# Mutating a nanobody against a ParE-like toxin

The target is a ParE-like toxin domain-containing protein from a type II toxin-antitoxin system of Clostridia.

Target sequence: MKKNYEVRLSKGAVKDLKKMETALRDFIYSKIYEIAEDPYKNERLSGSFKELRSQHSKFRGVEYRVIYYIDEQGRLIIIALVGSRENIYKELVRRL

Starting nanobody, numbered sequentially along its chain: QVQLVESGGALVQPGGSLRLSCAASGRTSSIVMVRWYRQAPGKEREWVAYIFFNSGGTLYEDSVKGRFTISRDDARNTVYLQMNSLKPEDTAVYYCAAASVYDSTIRIYWGQGTQVTVSS

The two are predicted to dock like this:
């Protein structure tokens, strides 16, 4: 029925999610579910992070990003980090 | 290691009601969200309703708001979709899907579907 991608959370993404309040974390999980349904829907980042993709969402007026990449051979999606639009590139550079 | 079984699909008249069940078994404590989807013949699958296990929050697709209610019975590991004021446009195979978070991995499990037909 649907392609069977598994989603793996990086250690950083786990920490990102644990810091979130319950309603936000649930919302972000729903957005990660949508990534698993159509991993190629979201646009690639530019520059040094061209293998990564960014899903955009909004919760209570704040824009959030889920940054991930696709391991097609393993049919695996790796969530690299989750954060607000404001902070996401700084965190990506700092962590990777 | 989560299995989902939908039930409750039937033939009903327009304006009627039906309750669908999504019974979960296996490693059910790791489930964080259940979604109901439907797929009508010749159409793309569409989401219908979500329930978030941690917050208890729910979301509905616009065409079913006010008519459908998603709910959960934790003791029975079952999620329900109460469908009221059914219309012919609601005719579809209905599926539940569960997102499970275990050992830093998110897995999506699907049921087999249950047919709902709304026809006079």
């Amino acid at each position: 029925m649907k392609k069977n991608y598994e989603v793996r959370l990086s250690k950083g993404a786990v920490k990102d999610l644990k810091k979130m309040e319950t309603a936000l974390r649930d919302f972000i999980y729903s957005k990660i579910y949508e990534i698993a349904e159509d991993p190629y829907k979201n646009e690639r980042l530019s520059g040094s992070f061209k293998e990564l993709r960014s899903q955009h969402s909004k919760f209570r007026g704040v824009e959030y990003r889920v940054i991930y990449y696709i391991d097609e051979q393993g049919r695996l999606i790796i969530i690299a980090l989750v954060g607000s639009r404001e902070n996401i590139y700084k965190e990506l550079v700092r962590r990777l | 290691q989560v299995q989902l079984v939908e039930s409750g699909g039937a033939l009903v008249q327009p304006g009627g009601s039906l309750r669908l069940s999504c019974a979960a078994s296996g490693r059910t404590s790791s489930i964080v969200m259940v979604r109901w989807y439907r797929q009508a013949p010749g159409k793309e699958r569409e989401w219908v309703a979500y329930i978030f296990f941690n917050s208890g929050g729910t979301l509905y697709e616009d065409s079913v708001k006010g008519r459908f209610t998603i709910s959960r019975d934790d003791a029975r590991n079952t999620v329900y979709l109460q469908m009221n004021s059914l219309k012919p446009e609601d005719t579809a195979v209905y599926y539940c899907a569960a997102a499970s978070v275990y050992d830093s991995t998110i897995r999506i499990y699907w049921g087999q579907g249950t047919q709902v037909t709304v026809s006079s």

All structures and outcomes here are computed predictions, and none has been measured in an experiment.

## Step 1: position 107 in CDR3

Is mutating the binder's arginine 107 to tyrosine likely to harm binding?

Yes, it is predicted to be harmful. A flexible, positive side chain becomes a neutral aromatic one, but neither design docks reliably, so contacts cannot explain the loss. The starting design remains the template, the best design so far, on which the next mutation is made.

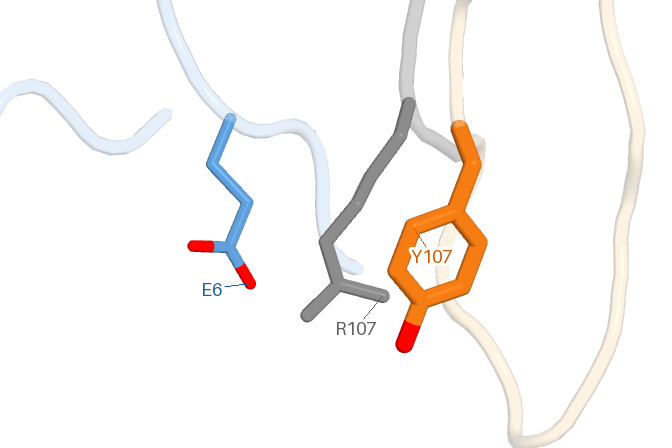
Arginine 107 to tyrosine, with the old side chain in gray, the new one in orange and the target's Glu6 in blue. Only one of the repeated predictions is pictured each time, with dashes for its possible hydrogen bonds; only those that persist from model to model count as bonds in the text.

## Step 2: position 52 in CDR2

The phenylalanine 52 to arginine variant and the template bind about equally: true or false?

False; the variant is predicted to bind worse. It puts a positive charge in place of a hydrophobic ring. With the binding mode still uncertain, no structural cause can be given, and the template stays.

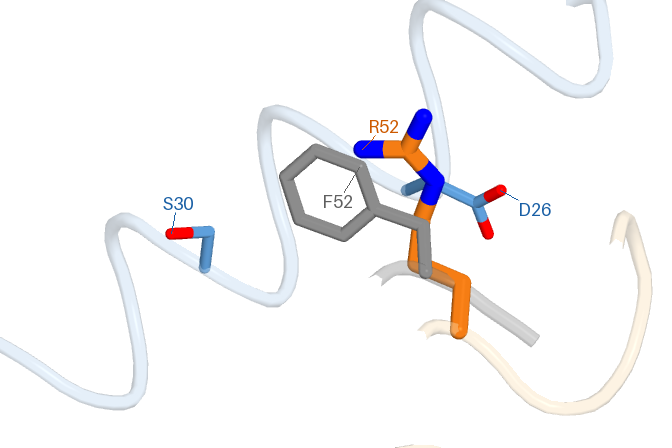
Phenylalanine 52 to arginine, with the target's Asp26 and Ser30.

## Step 3: positions 52 in CDR2 and 99 in CDR3

What is the effect of phenylalanine 52 to leucine together with alanine 99 to glutamine?

Neutral, by prediction. One side chain shrinks but stays hydrophobic, while the other grows and turns polar. The nanobody still finds no definite place on the target, and neither mutation is kept.

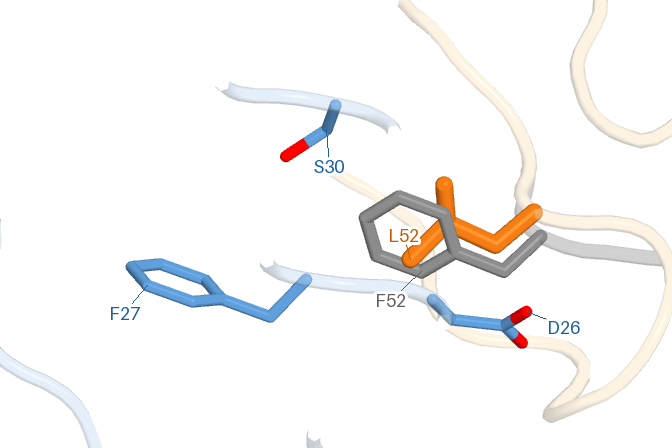
Phenylalanine 52 to leucine, with the target's Asp26, Phe27 and Ser30.

## Step 4: position 33 in CDR1

Does methionine 33 to proline make the association less stable?

Yes, the modelled association is less stable, and the mutation is dropped. Proline restricts the backbone and removes its amide hydrogen, which may distort CDR1, though there is no dependable complex to check this against.

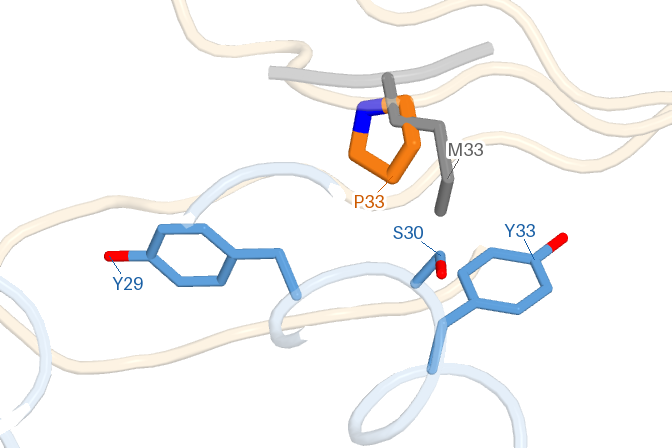
Methionine 33 to proline, with the target's Tyr29, Ser30 and Tyr33.

## Step 5: position 106 in CDR3

What is the net effect of changing the template's isoleucine 106 to tyrosine?

A net gain in predicted binding, and the complex now takes a definite shape. The binder's Tyr106 hydrogen-bonds backbone to backbone with Val7, in a strand of the target. Its ring rests against Val7 and the target's helical Tyr29, Ile32 and Tyr33, while its hydroxyl bonds to the backbone of Tyr29 and Tyr33. Bridging strand and helix plausibly anchors the loop. This variant becomes the template.

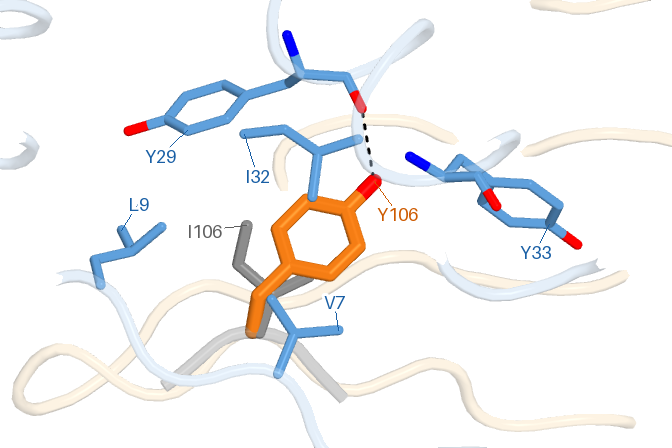
Isoleucine 106 to tyrosine, with the target's Val7, Leu9, Tyr29, Ile32 and Tyr33.

## Step 6: position 108 in CDR3

Does the isoleucine 108 to methionine variant bind more tightly or more loosely than the template?

Far more loosely, the prediction says. The binder's Ile108 lies against the target's Tyr33, whereas the variant cannot be placed with confidence. Methionine is also hydrophobic, so isoleucine's compact, branched shape may be what matters. Ile108 stays.

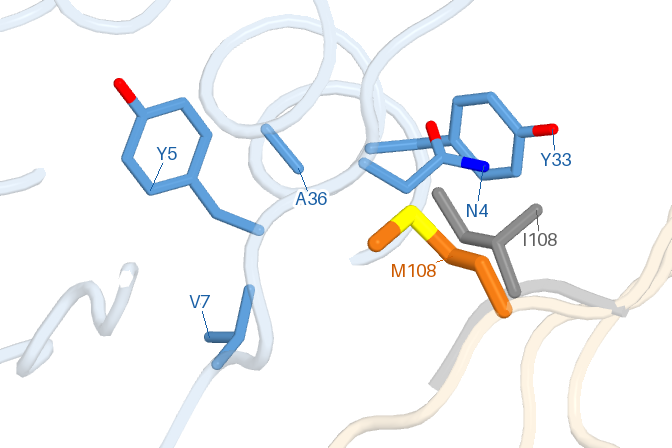
Isoleucine 108 to methionine, with target residues including Asn4, Tyr33 and Ala36.

## Step 7: position 32 in CDR1

Is valine 32 to serine likely to be harmful to binding?

Yes, it is predicted to be very harmful. The binder's Val32 leans on the target's Tyr29, and with serine the docking becomes uncertain. A small polar side chain probably covers that aromatic residue less well than valine's methyl groups do. Val32 is retained.

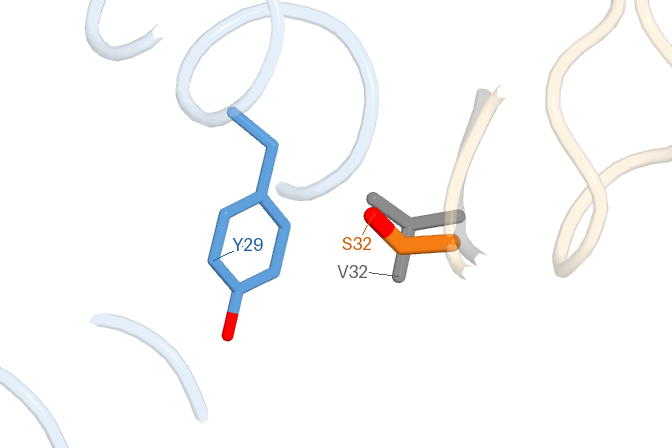
Valine 32 to serine, with the target's Tyr29.

## Step 8: positions 52 in CDR2 and 104 in CDR3

True or false: phenylalanine 52 to leucine plus serine 104 to alanine leaves binding about the same?

False; the variant is predicted to bind better. The binder's Phe52 touches the target's Asp26 and Ser30, while Leu52 touches only Asp26. Nearby, the binder's Asn54 gains a backbone hydrogen bond to Asp26, and its Ser55 settles against the same residue. The binder's Ala104 keeps serine's backbone pairing with the target's Leu9 and adds packing there.

Leucine may let CDR2 approach more closely, and alanine may better suit a hydrophobic neighbour, but their contributions cannot be separated. Both enter the template.

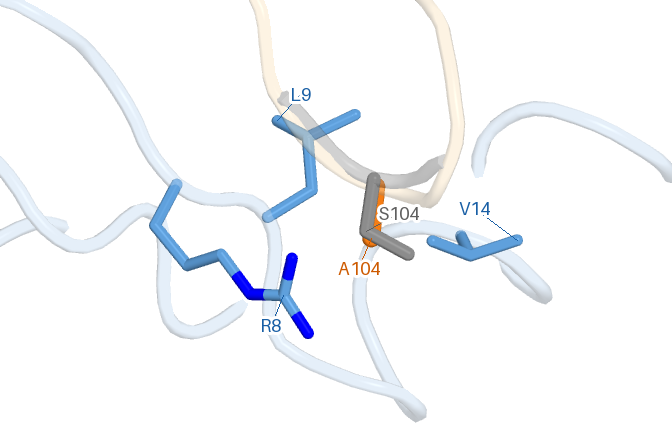
Serine 104 to alanine, with the target's Arg8, Leu9 and Val14.

## Step 9: position 33 in CDR1

In brief, what does methionine 33 to phenylalanine do to binding?

The computed effect is strongly negative. The binder's Met33 fits against Ser30 and Tyr33 on the target's helix, and the variant has no settled binding mode. A rigid ring may be unable to follow a surface that a flexible chain can. The template is unchanged.

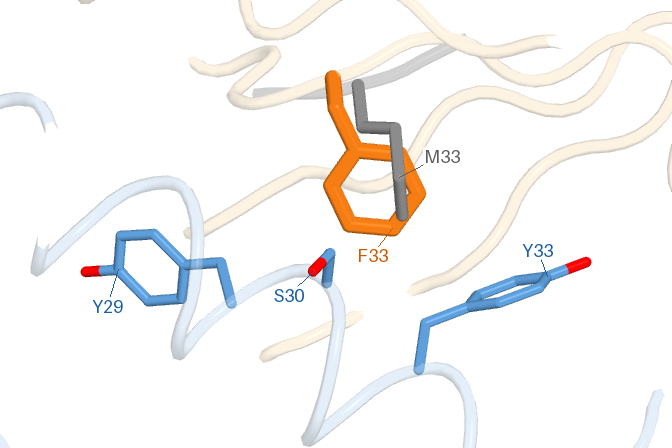
Methionine 33 to phenylalanine, with the target's Tyr29, Ser30 and Tyr33.

## Step 10: positions 33 in CDR1 and 106 in CDR3

Do methionine 33 to glutamine and tyrosine 106 to leucine make the association less stable?

No, it is predicted to become far more stable. The binder's Gln33 preserves the packing against the target's Ser30 and Tyr33, and its amide adds a hydrogen bond to the backbone of the target's Tyr29. The binder's Arg35 also gains a bond to the backbone of Ser30. The binder's Leu106 keeps the backbone pairing and packing with the target's Val7 but gives up tyrosine's contacts with the helix.

CDR1 may be taking over the hold on the helix while leucine serves the strand, although neither mutation is tested alone. Both are carried forward.

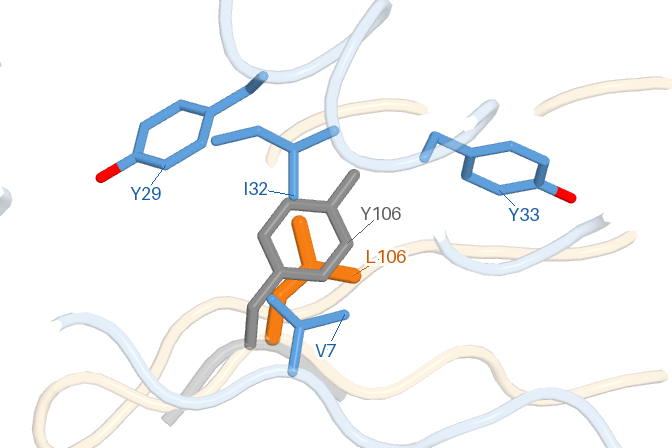
Tyrosine 106 to leucine, with the target's Val7, Tyr29, Ile32 and Tyr33.

## Step 11: positions 50 and 52 in CDR2

What is the net effect of tyrosine 50 to threonine combined with leucine 52 to valine?

A large net loss in predicted binding. The direct changes look small: the binder's Tyr50 only grazes the target's Ser30, Thr50 makes no lasting contact, and Val52 meets the target's Asp26 as leucine does. However, the binder's Asn54 loses its hydrogen bonds to Asp26, and its Gln33 bonds to the target's Ser30 in place of the Tyr29 backbone. The larger side chains may help position their neighbours, and both stay in the template.

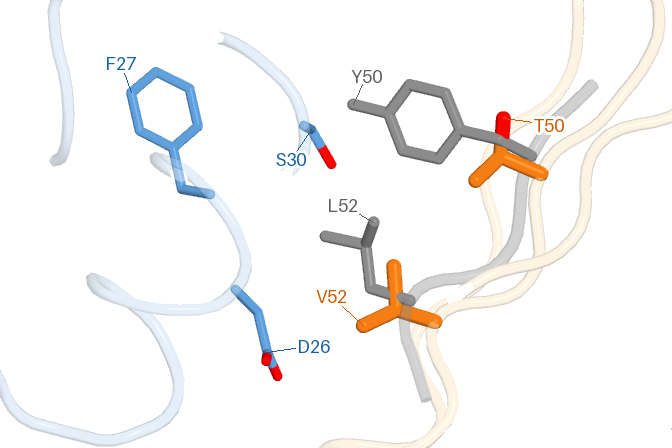
Leucine 52 to valine and tyrosine 50 to threonine, with the target's Asp26, Phe27 and Ser30.

## Step 12: positions 104 and 106 in CDR3

With alanine 104 to glycine and leucine 106 to isoleucine, is binding tighter or looser?

Much looser in the model, so neither is kept. Both positions retain their backbone bonds to the target strand, and Ile106 reaches beyond Val7 to the target's Leu9, Tyr29 and Ile32. Yet the binder's Thr105 loses its hydrogen bond to the target's Arg8, and its Arg107 stops packing against the target's Glu6. Glycine's flexibility or isoleucine's branching near the backbone may disturb this stretch.

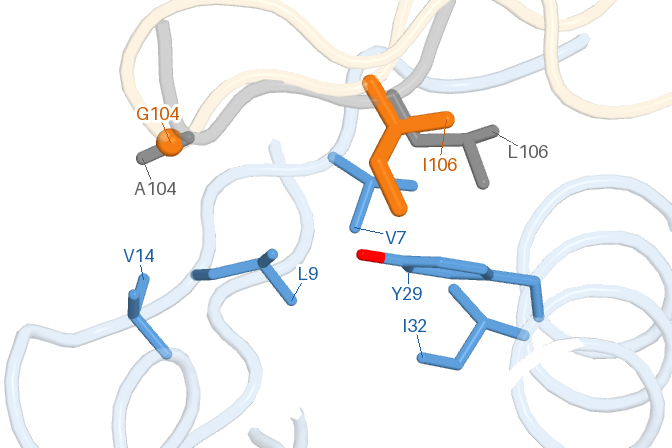
Leucine 106 to isoleucine and alanine 104 to glycine, with the target's Val7, Leu9, Val14, Tyr29 and Ile32.

## Step 13: positions 33 in CDR1 and 106 in CDR3

Are glutamine 33 to leucine and leucine 106 to isoleucine likely to harm binding?

Yes, the expected harm is large. The binder's Leu33 still touches the target's Ser30 and Tyr33, but its side chain cannot hydrogen-bond to Tyr29, and the binder's Arg35 loses its bond to Ser30. Ile106 again spreads across the target's strand and helix, and the framework's Tyr37 gains contact with the target's Glu37. Extra packing apparently fails to replace the polar bonds, though either mutation could be responsible. The template stands.

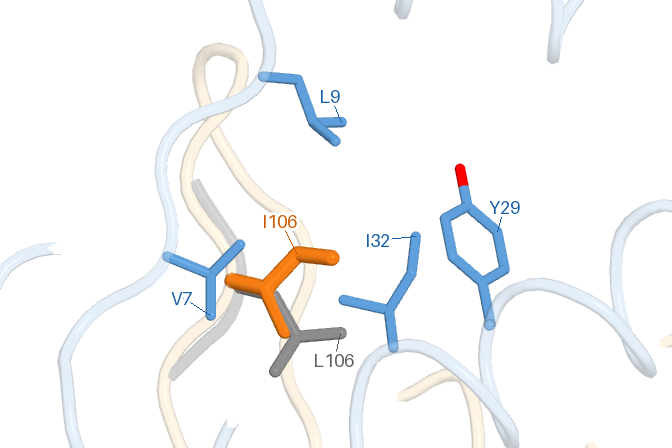
Leucine 106 to isoleucine, with the target's Val7, Leu9, Tyr29 and Ile32.

## Step 14: positions 32 in CDR1 and 108 in CDR3

A variant with valine 32 to methionine and isoleucine 108 to asparagine binds about as well as the template: true or false?

False; it is predicted to bind far worse and is set aside. The binder's Met32 still meets the target's Tyr29. Its Ile108 touches the target's Asn4 and Tyr33, whereas polar Asn108 reaches only Tyr33. The binder's Gln33 also loses its bond to Tyr29, and its Leu106 no longer packs against the target's Val7.

The binder's Arg35 gains a salt bridge to the target's Glu34, and its Tyr37 gains packing with the target's Glu37, which suggests a shifted interface whose new contacts do not repay the losses.

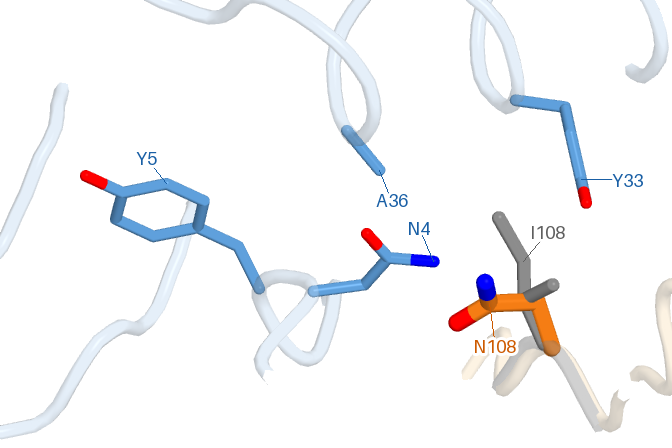
Isoleucine 108 to asparagine, with the target's Asn4, Tyr5, Tyr33 and Ala36.

## Step 15: positions 33 in CDR1 and 107 in CDR3

What is the effect of glutamine 33 to tryptophan with arginine 107 to asparagine, in short?

Strongly negative, as computed, with no trustworthy docking left. Bulky tryptophan replaces the amide that bonds to the target's Tyr29 backbone, and neutral asparagine cannot reproduce arginine's salt bridge with the target's Glu6. Crowding at position 33 would agree with step 9, but either change may contribute. Both are dropped.

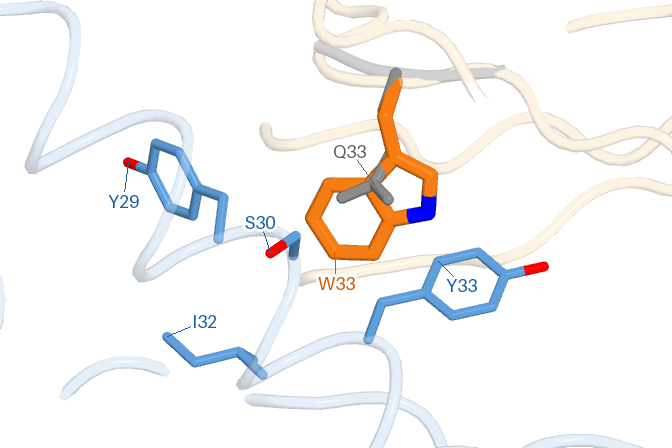
Glutamine 33 to tryptophan, laid onto the template's pose, with the target's Tyr29, Ser30, Ile32 and Tyr33.

## Step 16: positions 55 in CDR2 and 107 in CDR3

Do serine 55 to glutamine and arginine 107 to lysine destabilize the association?

No, predicted stability is about the same. The binder's Gln55 keeps a backbone hydrogen bond to the target's Asp26, but loses serine's side-chain bond and its packing against the target's Ala23 and Asp26. The binder's Lys107 touches the target's Glu6 without the salt bridge.

Elsewhere in the binder, Gly56 gains a backbone bond to Asp26, Asn54 trades its side-chain bond to Asp26 for packing, and Leu52 reaches the target's Ser30. Gains and losses seem to cancel, and the template stays.

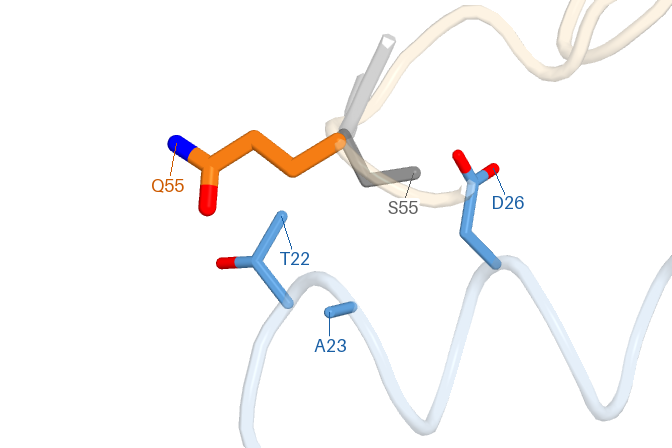
Serine 55 to glutamine, with the target's Thr22, Ala23 and Asp26.

## Step 17: position 108 in CDR3

What is the net effect of altering isoleucine 108 to tyrosine?

A large net loss in modelled binding, and the complex becomes ill-defined. The space that isoleucine fills beside the target's Asn4 and Tyr33 may not accommodate a long aromatic side chain, consistent with the shape preference suggested by step 6. Isoleucine is kept.

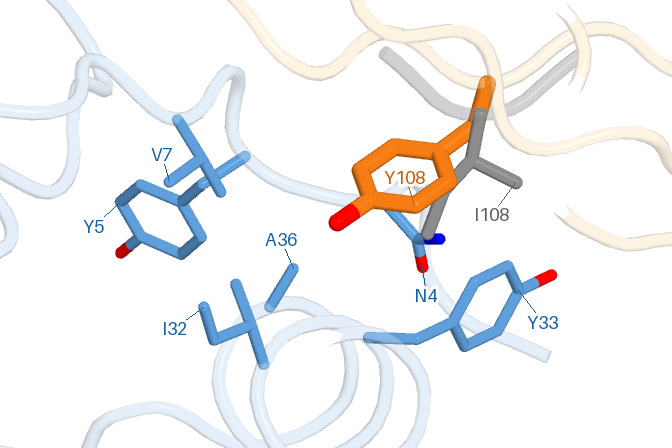
Isoleucine 108 to tyrosine, with target residues including Asn4, Val7, Tyr33 and Ala36.

## Step 18: positions 99 and 106 in CDR3

Does a variant with alanine 99 to valine and leucine 106 to proline bind more tightly or more loosely?

Far more loosely, by prediction, and it has no clear placement. Proline lacks the amide hydrogen used in strand pairing, so it may break the backbone link to the target's Val7. Valine may also crowd the target's Tyr33, which the binder's small Ala99 touches. The two causes cannot be told apart, and neither mutation is adopted.

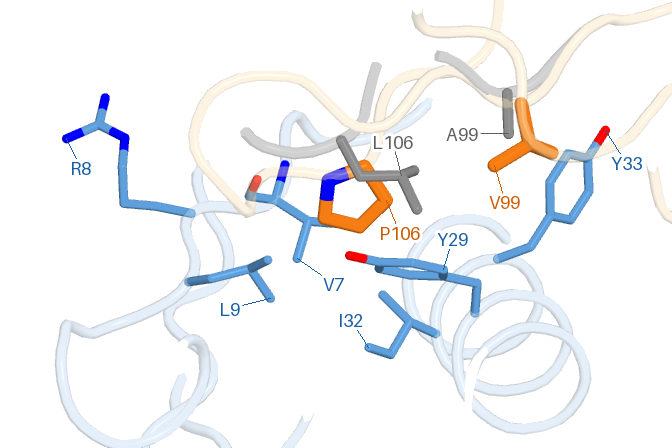
Leucine 106 to proline and alanine 99 to valine, laid onto the template's pose, with target residues including Val7, Tyr29 and Tyr33.

## Which design comes out best?

The variant from step 10 is predicted to bind far better than the start, with a confidently modelled interface. Relative to the start, it carries methionine 33 to glutamine, phenylalanine 52 to leucine, serine 104 to alanine and isoleucine 106 to leucine.

Final sequence: QVQLVESGGALVQPGGSLRLSCAASGRTSSIVQVRWYRQAPGKEREWVAYILFNSGGTLYEDSVKGRFTISRDDARNTVYLQMNSLKPEDTAVYYCAAASVYDATLRIYWGQGTQVTVSS

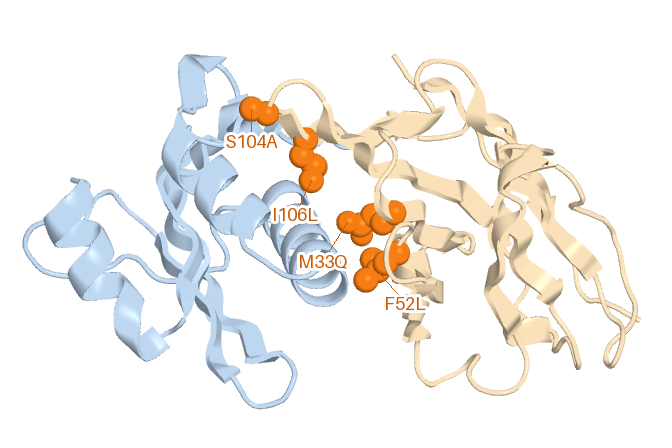
The whole final complex, with the target in pale blue, the binder in pale orange and the side chains that differ from the start as orange spheres.

## What does this target want from a binder?

Along the target's strand, the predictions favor a CDR3 that pairs backbone to backbone, with small Ala104 opposite the target's Leu9 and hydrophobic Leu106 opposite its Val7. The binder's polar Thr105 and positive Arg107 engage the target's Arg8 and Glu6, respectively.

On the helix, they favor compact hydrophobic side chains: the binder's Val32 and Val101 against the target's Tyr29, and its Ala99 and Ile108 against the target's Tyr33. Binder position 33 does best with a slender side chain that both packs and hydrogen-bonds, as glutamine does, supported by the binder's Arg35 and Tyr37. In CDR2, Leu52, Asn54 and Ser55 surround the target's Asp26 with packing and hydrogen bonds. Glutamine at 55 is tolerated together with lysine at 107.

The predictions disfavor proline or phenylalanine at binder position 33, serine at 32, methionine or tyrosine at 108 and, in the starting design, arginine at 52 or tyrosine at 107. Paired mutations warn less directly against leucine or tryptophan at 33, shrinking 50 and 52, glycine at 104, isoleucine or proline at 106, and asparagine at 108. Overall, they favor preserving the hydrogen bonds to strand and helix over adding contacts at their expense.